Substitutions in an antibody Fv against S-adenosylmethionine decarboxylase proenzyme

The binder covers a mostly helical surface of S-adenosylmethionine decarboxylase proenzyme from a Dehalococcoidia bacterium, where nonpolar and charged side chains lie close together. Every structure and binding outcome here is computed, with nothing measured.

Target sequence: MHLAIDGYGADSAKLSDETLVFRFLDEYPNVIGMTKVAAPQVYSYTGKVPDDWGVSGFVIIAESHISVHTFPDKGYLNIDIFSCNDFDISTSLDDVKAAFGVKGEVKTWTMDRSFDHATPREAYAGMVRERVFLSTARGSGDA

Starting heavy and light chains: VH: QVQLVQSGAELKKPGSSVKVSCKASGYISLFAAFNWVKQAPGQGLEWIGRIRPLSGDTHYNQDFKDKATLTVDKSTNTAYMELSSLRSEDTAVYYCARQDYQAFDDWGQGTLVTVSS VL: DIQMTQSPSTLSASVGDRVTITCKASENDDQRLSWYQQKPGKAPKLLIYGASNLETGVPSRFSGSGSGTDFTLTISSLQPDDFATYYCGQVKKFPSTFGQGTKVEVK

Structure prediction before any mutation:
Amino acid sequence: MHLAIDGYGADSAKLSDETLVFRFLDEYPNVIGMTKVAAPQVYSYTGKVPDDWGVSGFVIIAESHISVHTFPDKGYLNIDIFSCNDFDISTSLDDVKAAFGVKGEVKTWTMDRSFDHATPREAYAGMVRERVFLSTARGSGDA
Amino acid sequence: QVQLVQSGAELKKPGSSVKVSCKASGYISLFAAFNWVKQAPGQGLEWIGRIRPLSGDTHYNQDFKDKATLTVDKSTNTAYMELSSLRSEDTAVYYCARQDYQAFDDWGQGTLVTVSS
Amino acid sequence: DIQMTQSPSTLSASVGDRVTITCKASENDDQRLSWYQQKPGKAPKLLIYGASNLETGVPSRFSGSGSGTDFTLTISSLQPDDFATYYCGQVKKFPSTFGQGTKVEVK
């Protein structure tokens, strides 16, 4: 199952907190019954315009990955949870809202990453989101 | 190391209520859960329910849904269980247990609640 | 609900014996099965999580095995400190459930 989450009206202090993002990625795999391959990697980034900055991170799990991108000045975050196994979507939404203080709208997409995608457009959209996540990740070794 | 310290023993009359506390100290993971477990005299372990401090999310054993109410104070890392309409069959040791992962990792020392006329 | 059935209910053993306790789940309990030790008047203590993973500080004479519905706790050489009641438990589905317990007592 692949769950994509866009959250709006999130707590700016929490969205800029690298330690919070790290703890989310470090701990959440266990909550949804997944096994980490390695410690999370978390980075601060700056985009092309002053407001486009935040914290990005990911964790590889034996079944797939979880990624987080925050935009503190915008009160916005996106999260991808990709797992070979099913997990409770409504619980995951509540956990994300509680962790990052999301008070506004929450948009979700679910995707079956099995063989027979419903349309080529849906398959392409899923690959693009995953590729963007992977291209922004930079390794830092565990201490 | 997480330590769970529970409130002291309680002697209660039938029909009353009791509120048991469980204070956690040490490192507590973001998604940790407090669980409550009943052990009647000479009996095994019976799960009552779980509360997650981060979200306030609760799950109750059906047998306890009208008996127990779980709450948590995030600022003090203290979980509470209130038992209502106490009867003699509620006499037991009540444990709190912390769940980070796939098990109940740490347990409080237990709270004896005795219900007698 | 996932029912957990332990066997035997009581086991008499001597120091040095190999002790085996079984736990059968009514449904597949992948990697959310755990084993606990409880001594009289004390809280339960986690021994094994995820069916086979030894908790930090637990002696290596304890081991867990099994998958699916059938699980085993083994004590390779029983010590005096190991006379206690043992429980299996699961946190895969609500309600969380425990086996009825296995009392290991002096022969």

Numbering runs sequentially along each chain. Each trial is compared with the baseline, the best design so far.

Problem: Heavy Phe31 rests against target Phe24, Glu27, Tyr28, Val31 and Asp95, heavy Leu54 meets target Ala98 and Ala99, and heavy Ser55 grazes Ala98. What does heavy Phe31→Trp/Leu54→Ile/Ser55→Thr do?

Solution: Predicted binding is reduced, and the baseline stays. The variant cannot be placed reliably. A larger ring or the added β-branching may fit poorly, but the three effects cannot be separated.

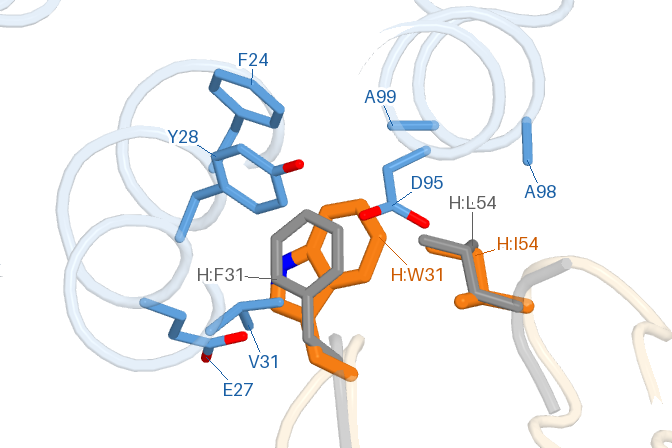
Heavy Phe31→Trp/Leu54→Ile near target Phe24, Tyr28 and Ala98, with old side chains gray, new ones orange and target residues blue. Throughout, dashed lines are the polar contacts of just the one model drawn; the description keeps to bonds found in a majority of the models.

Problem: Heavy Tyr27 hydrogen-bonds to target Glu27. Heavy Leu30 touches target Leu20, Arg23 and Phe24, its backbone bonding to Glu27, while light Arg32 brushes target Gly33. How does heavy Tyr27→Phe/Leu30→Ile with light Arg32→Leu fare?

Solution: Predicted affinity falls, so all three are dropped. No dependable pose emerges. Losing the tyrosine hydroxyl is one possible cause among the three changes.

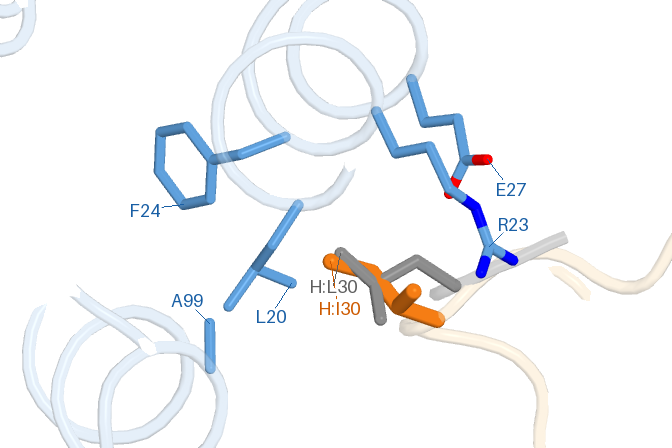
Heavy Leu30→Ile beside target Leu20, Arg23 and Phe24.

Problem: Heavy Ile28 bonds through its backbone to target Arg23, heavy Leu30 lies on target Leu20, Arg23 and Phe24, and heavy Asp100 has no lasting contact. What follows from heavy Ile28→Phe/Leu30→Met/Asp100→Glu?

Solution: Predicted binding is improved, making this the baseline. Both backbone bonds persist, and Met30 lies against target Arg23 and Ala99. Glu100 touches and hydrogen-bonds to target Asn30, and heavy Tyr101 gains target Gly33. Glutamate's reach or methionine's flexibility may help, though neither is tested alone.

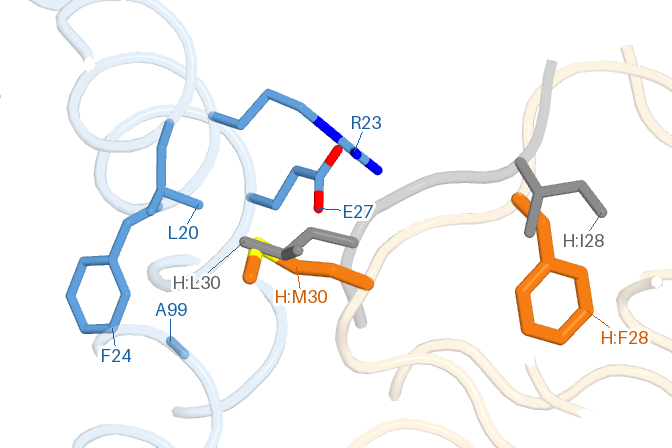
Heavy Ile28→Phe/Leu30→Met near target Arg23, Glu27 and Ala99.

Problem: Heavy Arg52 forms a salt bridge with target Asp95. What happens with heavy Arg52→Asn?

Solution: Predicted affinity falls sharply, and arginine stays. The binding position becomes uncertain, probably because short, neutral asparagine cannot replace the ion pair.

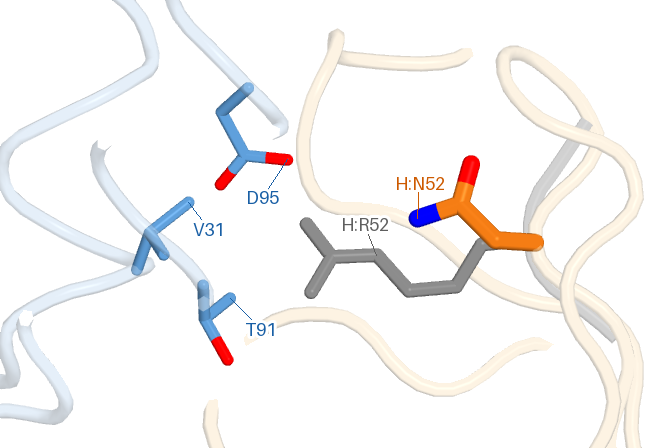
Heavy Arg52→Asn, overlaid on the earlier pose, near target Thr91 and Asp95.

Problem: The ring of heavy Phe31 sits among target Phe24, Glu27, Tyr28, Val31 and Asp95. What is the effect of heavy Phe31→Val?

Solution: Predicted binding is greatly reduced, with no trustworthy pose, and the baseline holds. Valine is nonpolar but likely too small to span these residues from two helical stretches.

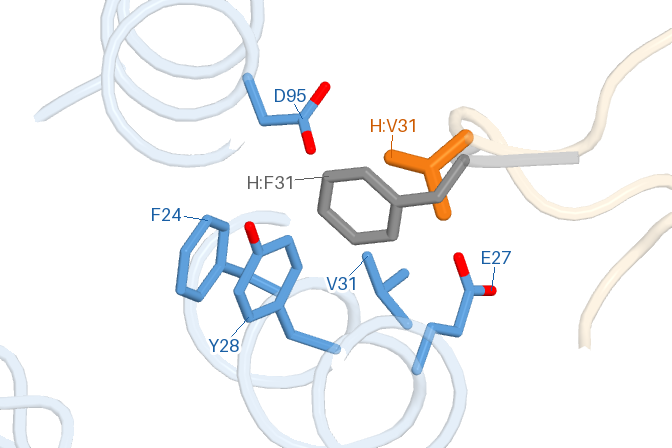
Heavy Phe31→Val, overlaid on the earlier pose, near target Phe24, Tyr28 and Val31.

Problem: Light Lys93, in CDR-L3, makes no persistent contact with the target. What does light Lys93→Pro do?

Solution: Predicted affinity rises, and proline joins the baseline. It makes no steady contact either, but the binder shifts. Heavy Met30 now leans on target Glu27, and heavy Arg52 and Ser55 on target Ala98. Heavy Glu100 loses its bond to target Asn30, and heavy Tyr101 leaves Asn30 and Gly33. Proline may act indirectly by stiffening its loop.

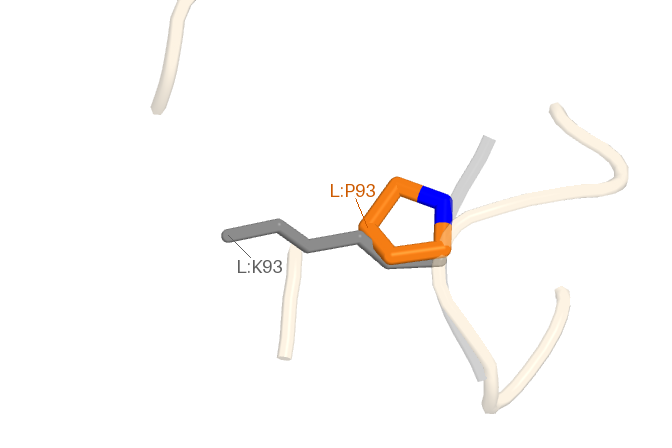
Light Lys93→Pro, with the old binder overlaid on the new pose and no target residue close enough to draw.

Problem: Heavy Ser29 only skims target Glu27 and Val31. How does heavy Ser29→Asn compare?

Solution: Predicted binding is greatly improved, and asparagine is carried forward. It rests on target Glu27 and hydrogen-bonds to that residue's backbone, which the longer amide side chain probably reaches more easily. The pose moves again: heavy Tyr27 settles against Glu27 and heavy Tyr101 regains target Gly33, while the contacts gained in the previous trial disappear.

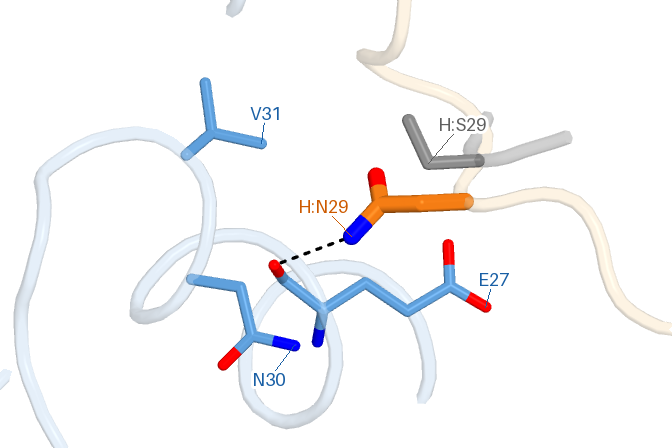
Heavy Ser29→Asn beside target Glu27, Asn30 and Val31.

Problem: Heavy Tyr27 bonds to and touches target Glu27, heavy Phe31 now also reaches target Ala99, and heavy Tyr101 covers target Val31, Ile32 and Gly33. What comes of heavy Tyr27→Phe/Phe31→Met/Tyr101→Asn?

Solution: Predicted affinity falls steeply, and the set is discarded. The complex has no reliable arrangement. Removing a hydroxyl and two aromatic rings plausibly costs both bonding and packing, in unknown shares.

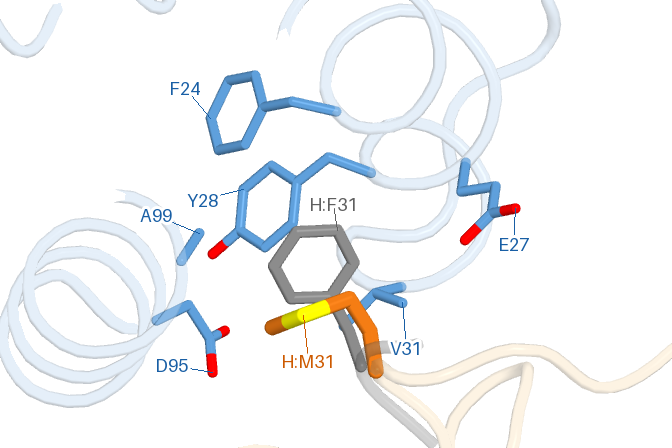
Heavy Phe31→Met, overlaid on the earlier pose, near target Phe24, Tyr28 and Ala99.

Problem: Heavy Tyr27 bonds to target Glu27, heavy Phe31 lies between the helices, and heavy Arg52 pairs with target Asp95. What about heavy Tyr27→His/Phe31→Gly/Arg52→Met?

Solution: The baseline stands, as predicted binding is much reduced and the pose is unresolved. Glycine removes the ring and methionine the charge, either of which could suffice. Histidine's part is unknown.

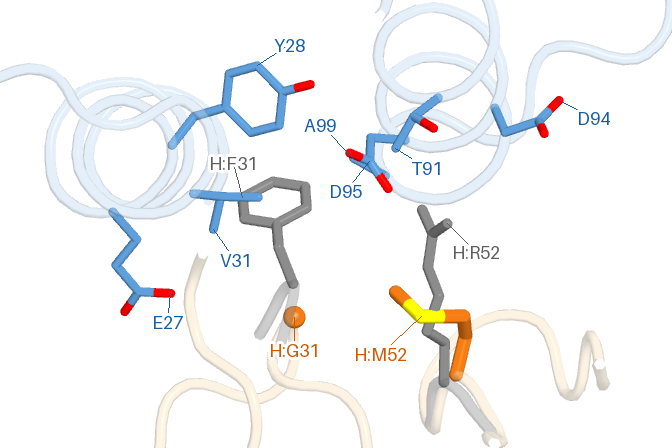
Heavy Phe31→Gly/Arg52→Met, overlaid on the earlier pose, near target Tyr28, Val31 and Asp95.

Problem: Heavy Arg52 still holds its salt bridge to target Asp95. What does heavy Arg52→Lys do?

Solution: Predicted affinity rises, so lysine enters the baseline. The salt bridge remains. Together with the asparagine trial, this suggests that a long, positive side chain suits the position, though the contacts do not explain lysine's advantage.

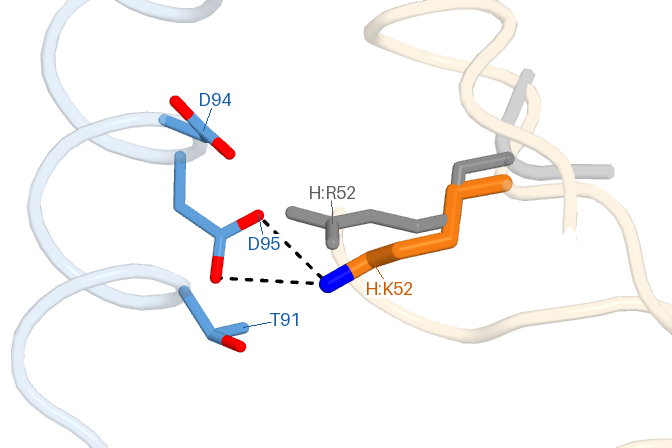
Heavy Arg52→Lys beside target Thr91, Asp94 and Asp95.

Problem: Heavy Leu54 nestles against target Ala98 and Ala99. How does heavy Leu54→Phe fare?

Solution: Predicted binding is strongly reduced, and leucine stays. The binder shifts, and the ring meets target Arg23 instead of the alanines. Their small methyl groups may match leucine's shape better than a broad ring.

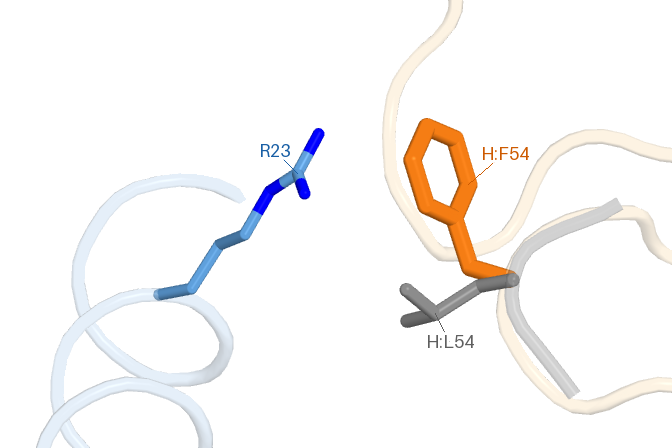
Heavy Leu54→Phe near target Arg23, with the old binder overlaid on the new pose.

Problem: Light Phe94 has no stable contact with the target. What follows from light Phe94→His?

Solution: Predicted binding is essentially unchanged, and the baseline is kept. Histidine also stays clear of the target, which probably explains the indifference.

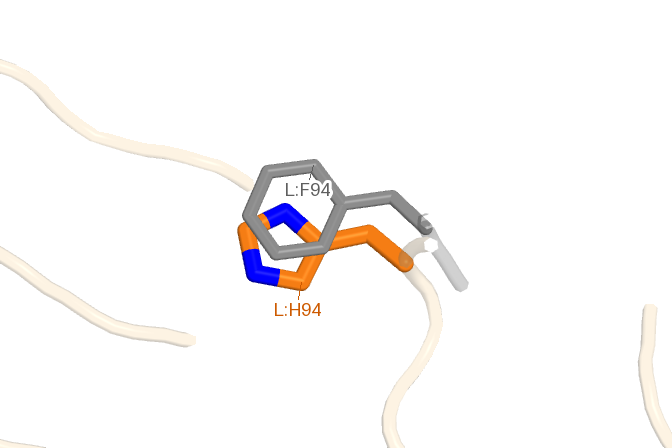
Light Phe94→His, with no target residue close enough to draw.

Problem: Light Asp30 lacks any consistent target contact. What happens when light Asp30→Lys reverses its charge?

Solution: Predicted affinity stays about level, and the substitution is not adopted. Lysine just grazes target Asp86, apparently too loosely for the opposite charges to matter.

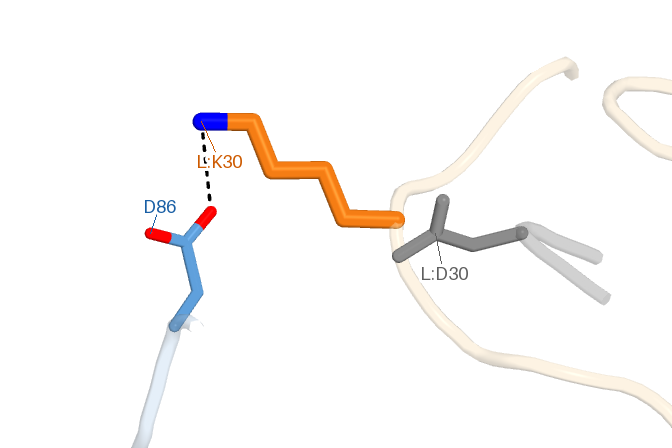
Light Asp30→Lys near target Asp86.

Problem: Heavy Leu54 makes nonpolar contact with target Ala98 and Ala99. What is the effect of heavy Leu54→Glu?

Solution: Predicted affinity falls a long way, and leucine is retained. In a shifted pose, glutamate forms a salt bridge with target Arg23. Heavy Met30 gains target Phe24, and heavy Glu100 and Tyr101 gain target Val31, but heavy Asn29 loses target Glu27 and heavy Phe31 loses Ala99. As with phenylalanine, trading the alanines for Arg23 appears costly.

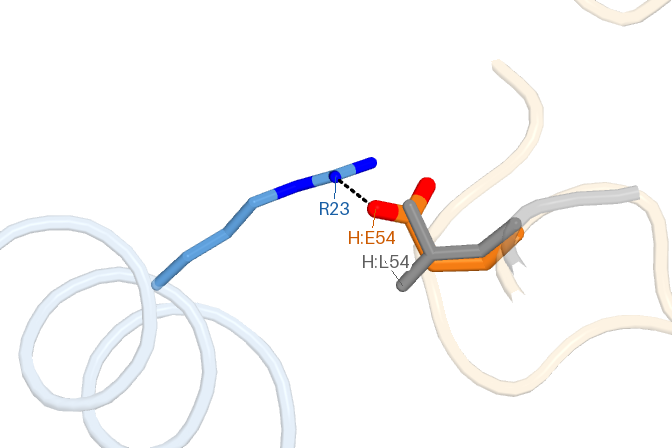
Heavy Leu54→Glu near target Arg23, with the old binder overlaid on the new pose.

Problem: Heavy Asn29 touches target Glu27 and bonds to its backbone. What does heavy Asn29→Lys do beside this acidic residue?

Solution: Predicted binding is markedly reduced, so asparagine remains. Lysine still touches Glu27, and heavy Tyr101 picks up target Val31, but the hydrogen bond is gone and no salt bridge replaces it. Since serine also lacks that bond, it likely explains asparagine's advantage.

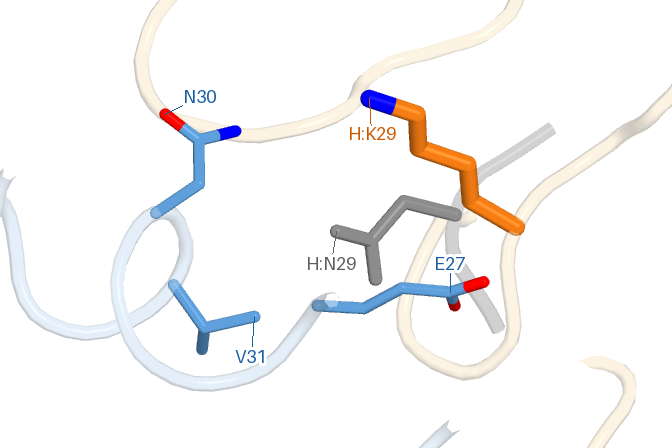
Heavy Asn29→Lys beside target Glu27, Asn30 and Val31.

Problem: Heavy Met30 lies on target Leu20 and Arg23, with a backbone bond to target Glu27. How does heavy Met30→Asp compare?

Solution: Predicted affinity falls, leaving the baseline in place. Aspartate keeps the backbone bond and pairs with Arg23, while heavy Lys52 gains target Thr91. However, it loses Leu20 and presses against the like-charged Glu27. Repulsion and lost nonpolar contact probably outweigh the salt bridge.

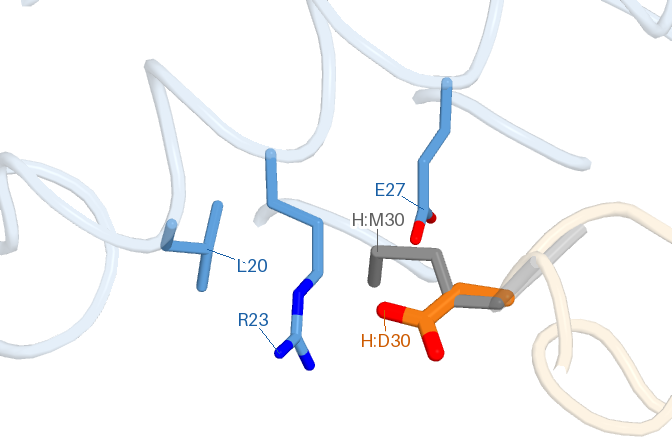
Heavy Met30→Asp among target Leu20, Arg23 and Glu27.

Problem: Heavy Phe31 contacts target Phe24, Glu27, Tyr28, Val31, Asp95 and Ala99. What comes of heavy Phe31→Leu?

Solution: Predicted binding is severely reduced, and phenylalanine stays. No convincing pose is found. As with valine, nonpolar character seems insufficient without the size and flatness of the ring.

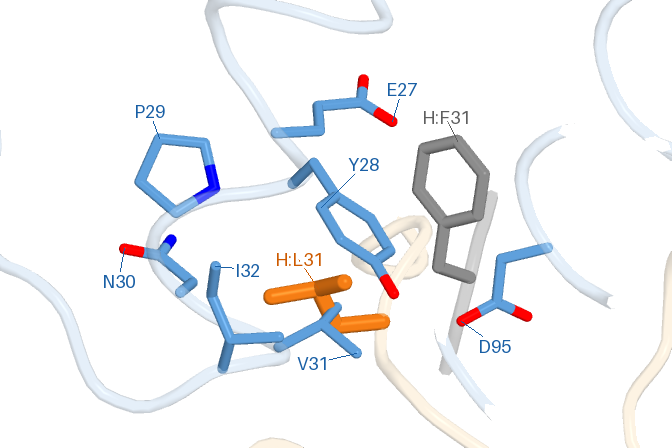
Heavy Phe31→Leu, overlaid on the earlier pose, near target Glu27, Tyr28 and Val31.

The best design carries heavy Ile28→Phe/Ser29→Asn/Leu30→Met/Arg52→Lys/Asp100→Glu and light Lys93→Pro. Its predicted binding is greatly improved over the start, and its interface is modelled with confidence.

Final sequences: VH: QVQLVQSGAELKKPGSSVKVSCKASGYFNMFAAFNWVKQAPGQGLEWIGRIKPLSGDTHYNQDFKDKATLTVDKSTNTAYMELSSLRSEDTAVYYCARQEYQAFDDWGQGTLVTVSS VL: DIQMTQSPSTLSASVGDRVTITCKASENDDQRLSWYQQKPGKAPKLLIYGASNLETGVPSRFSGSGSGTDFTLTISSLQPDDFATYYCGQVKPFPSTFGQGTKVEVK

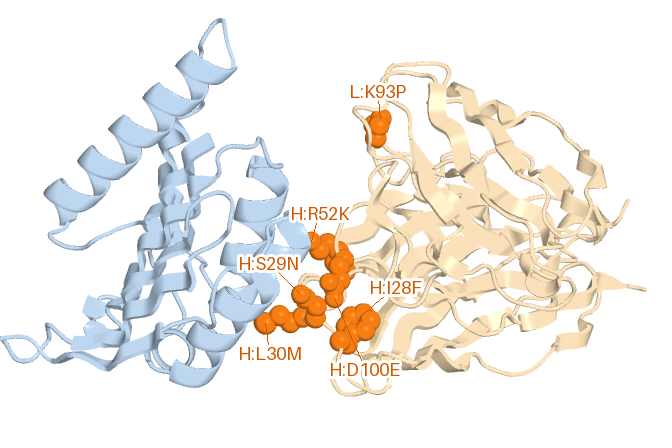
The final complex, with the target pale blue, the binder pale orange and side chains that differ from the start as orange spheres.

Against this target, the predictions favor an interface carried mainly by CDR-H1 and CDR-H2. They favor phenylalanine at heavy 31, between the helices, and asparagine at heavy 29, bonding to the backbone of target Glu27. Heavy 52 calls for a positive charge facing target Asp95, preferably lysine. Nonpolar side chains suit heavy 54, with leucine on target Ala98 and Ala99, and heavy 30, with methionine on target Leu20 and Arg23. Proline at light 93 seems to help indirectly.

Heavy Tyr27 on target Glu27 and heavy Tyr101 on target Ile32 and Gly33 add support, though neither is varied alone. Light Lys92 pairs with target Asp88 but is untested. The predictions argue against shrinking heavy 31, neutralizing heavy 52, placing lysine at heavy 29 or phenylalanine at heavy 54, and giving up nonpolar contact at heavy 30 or 54 for a salt bridge to target Arg23.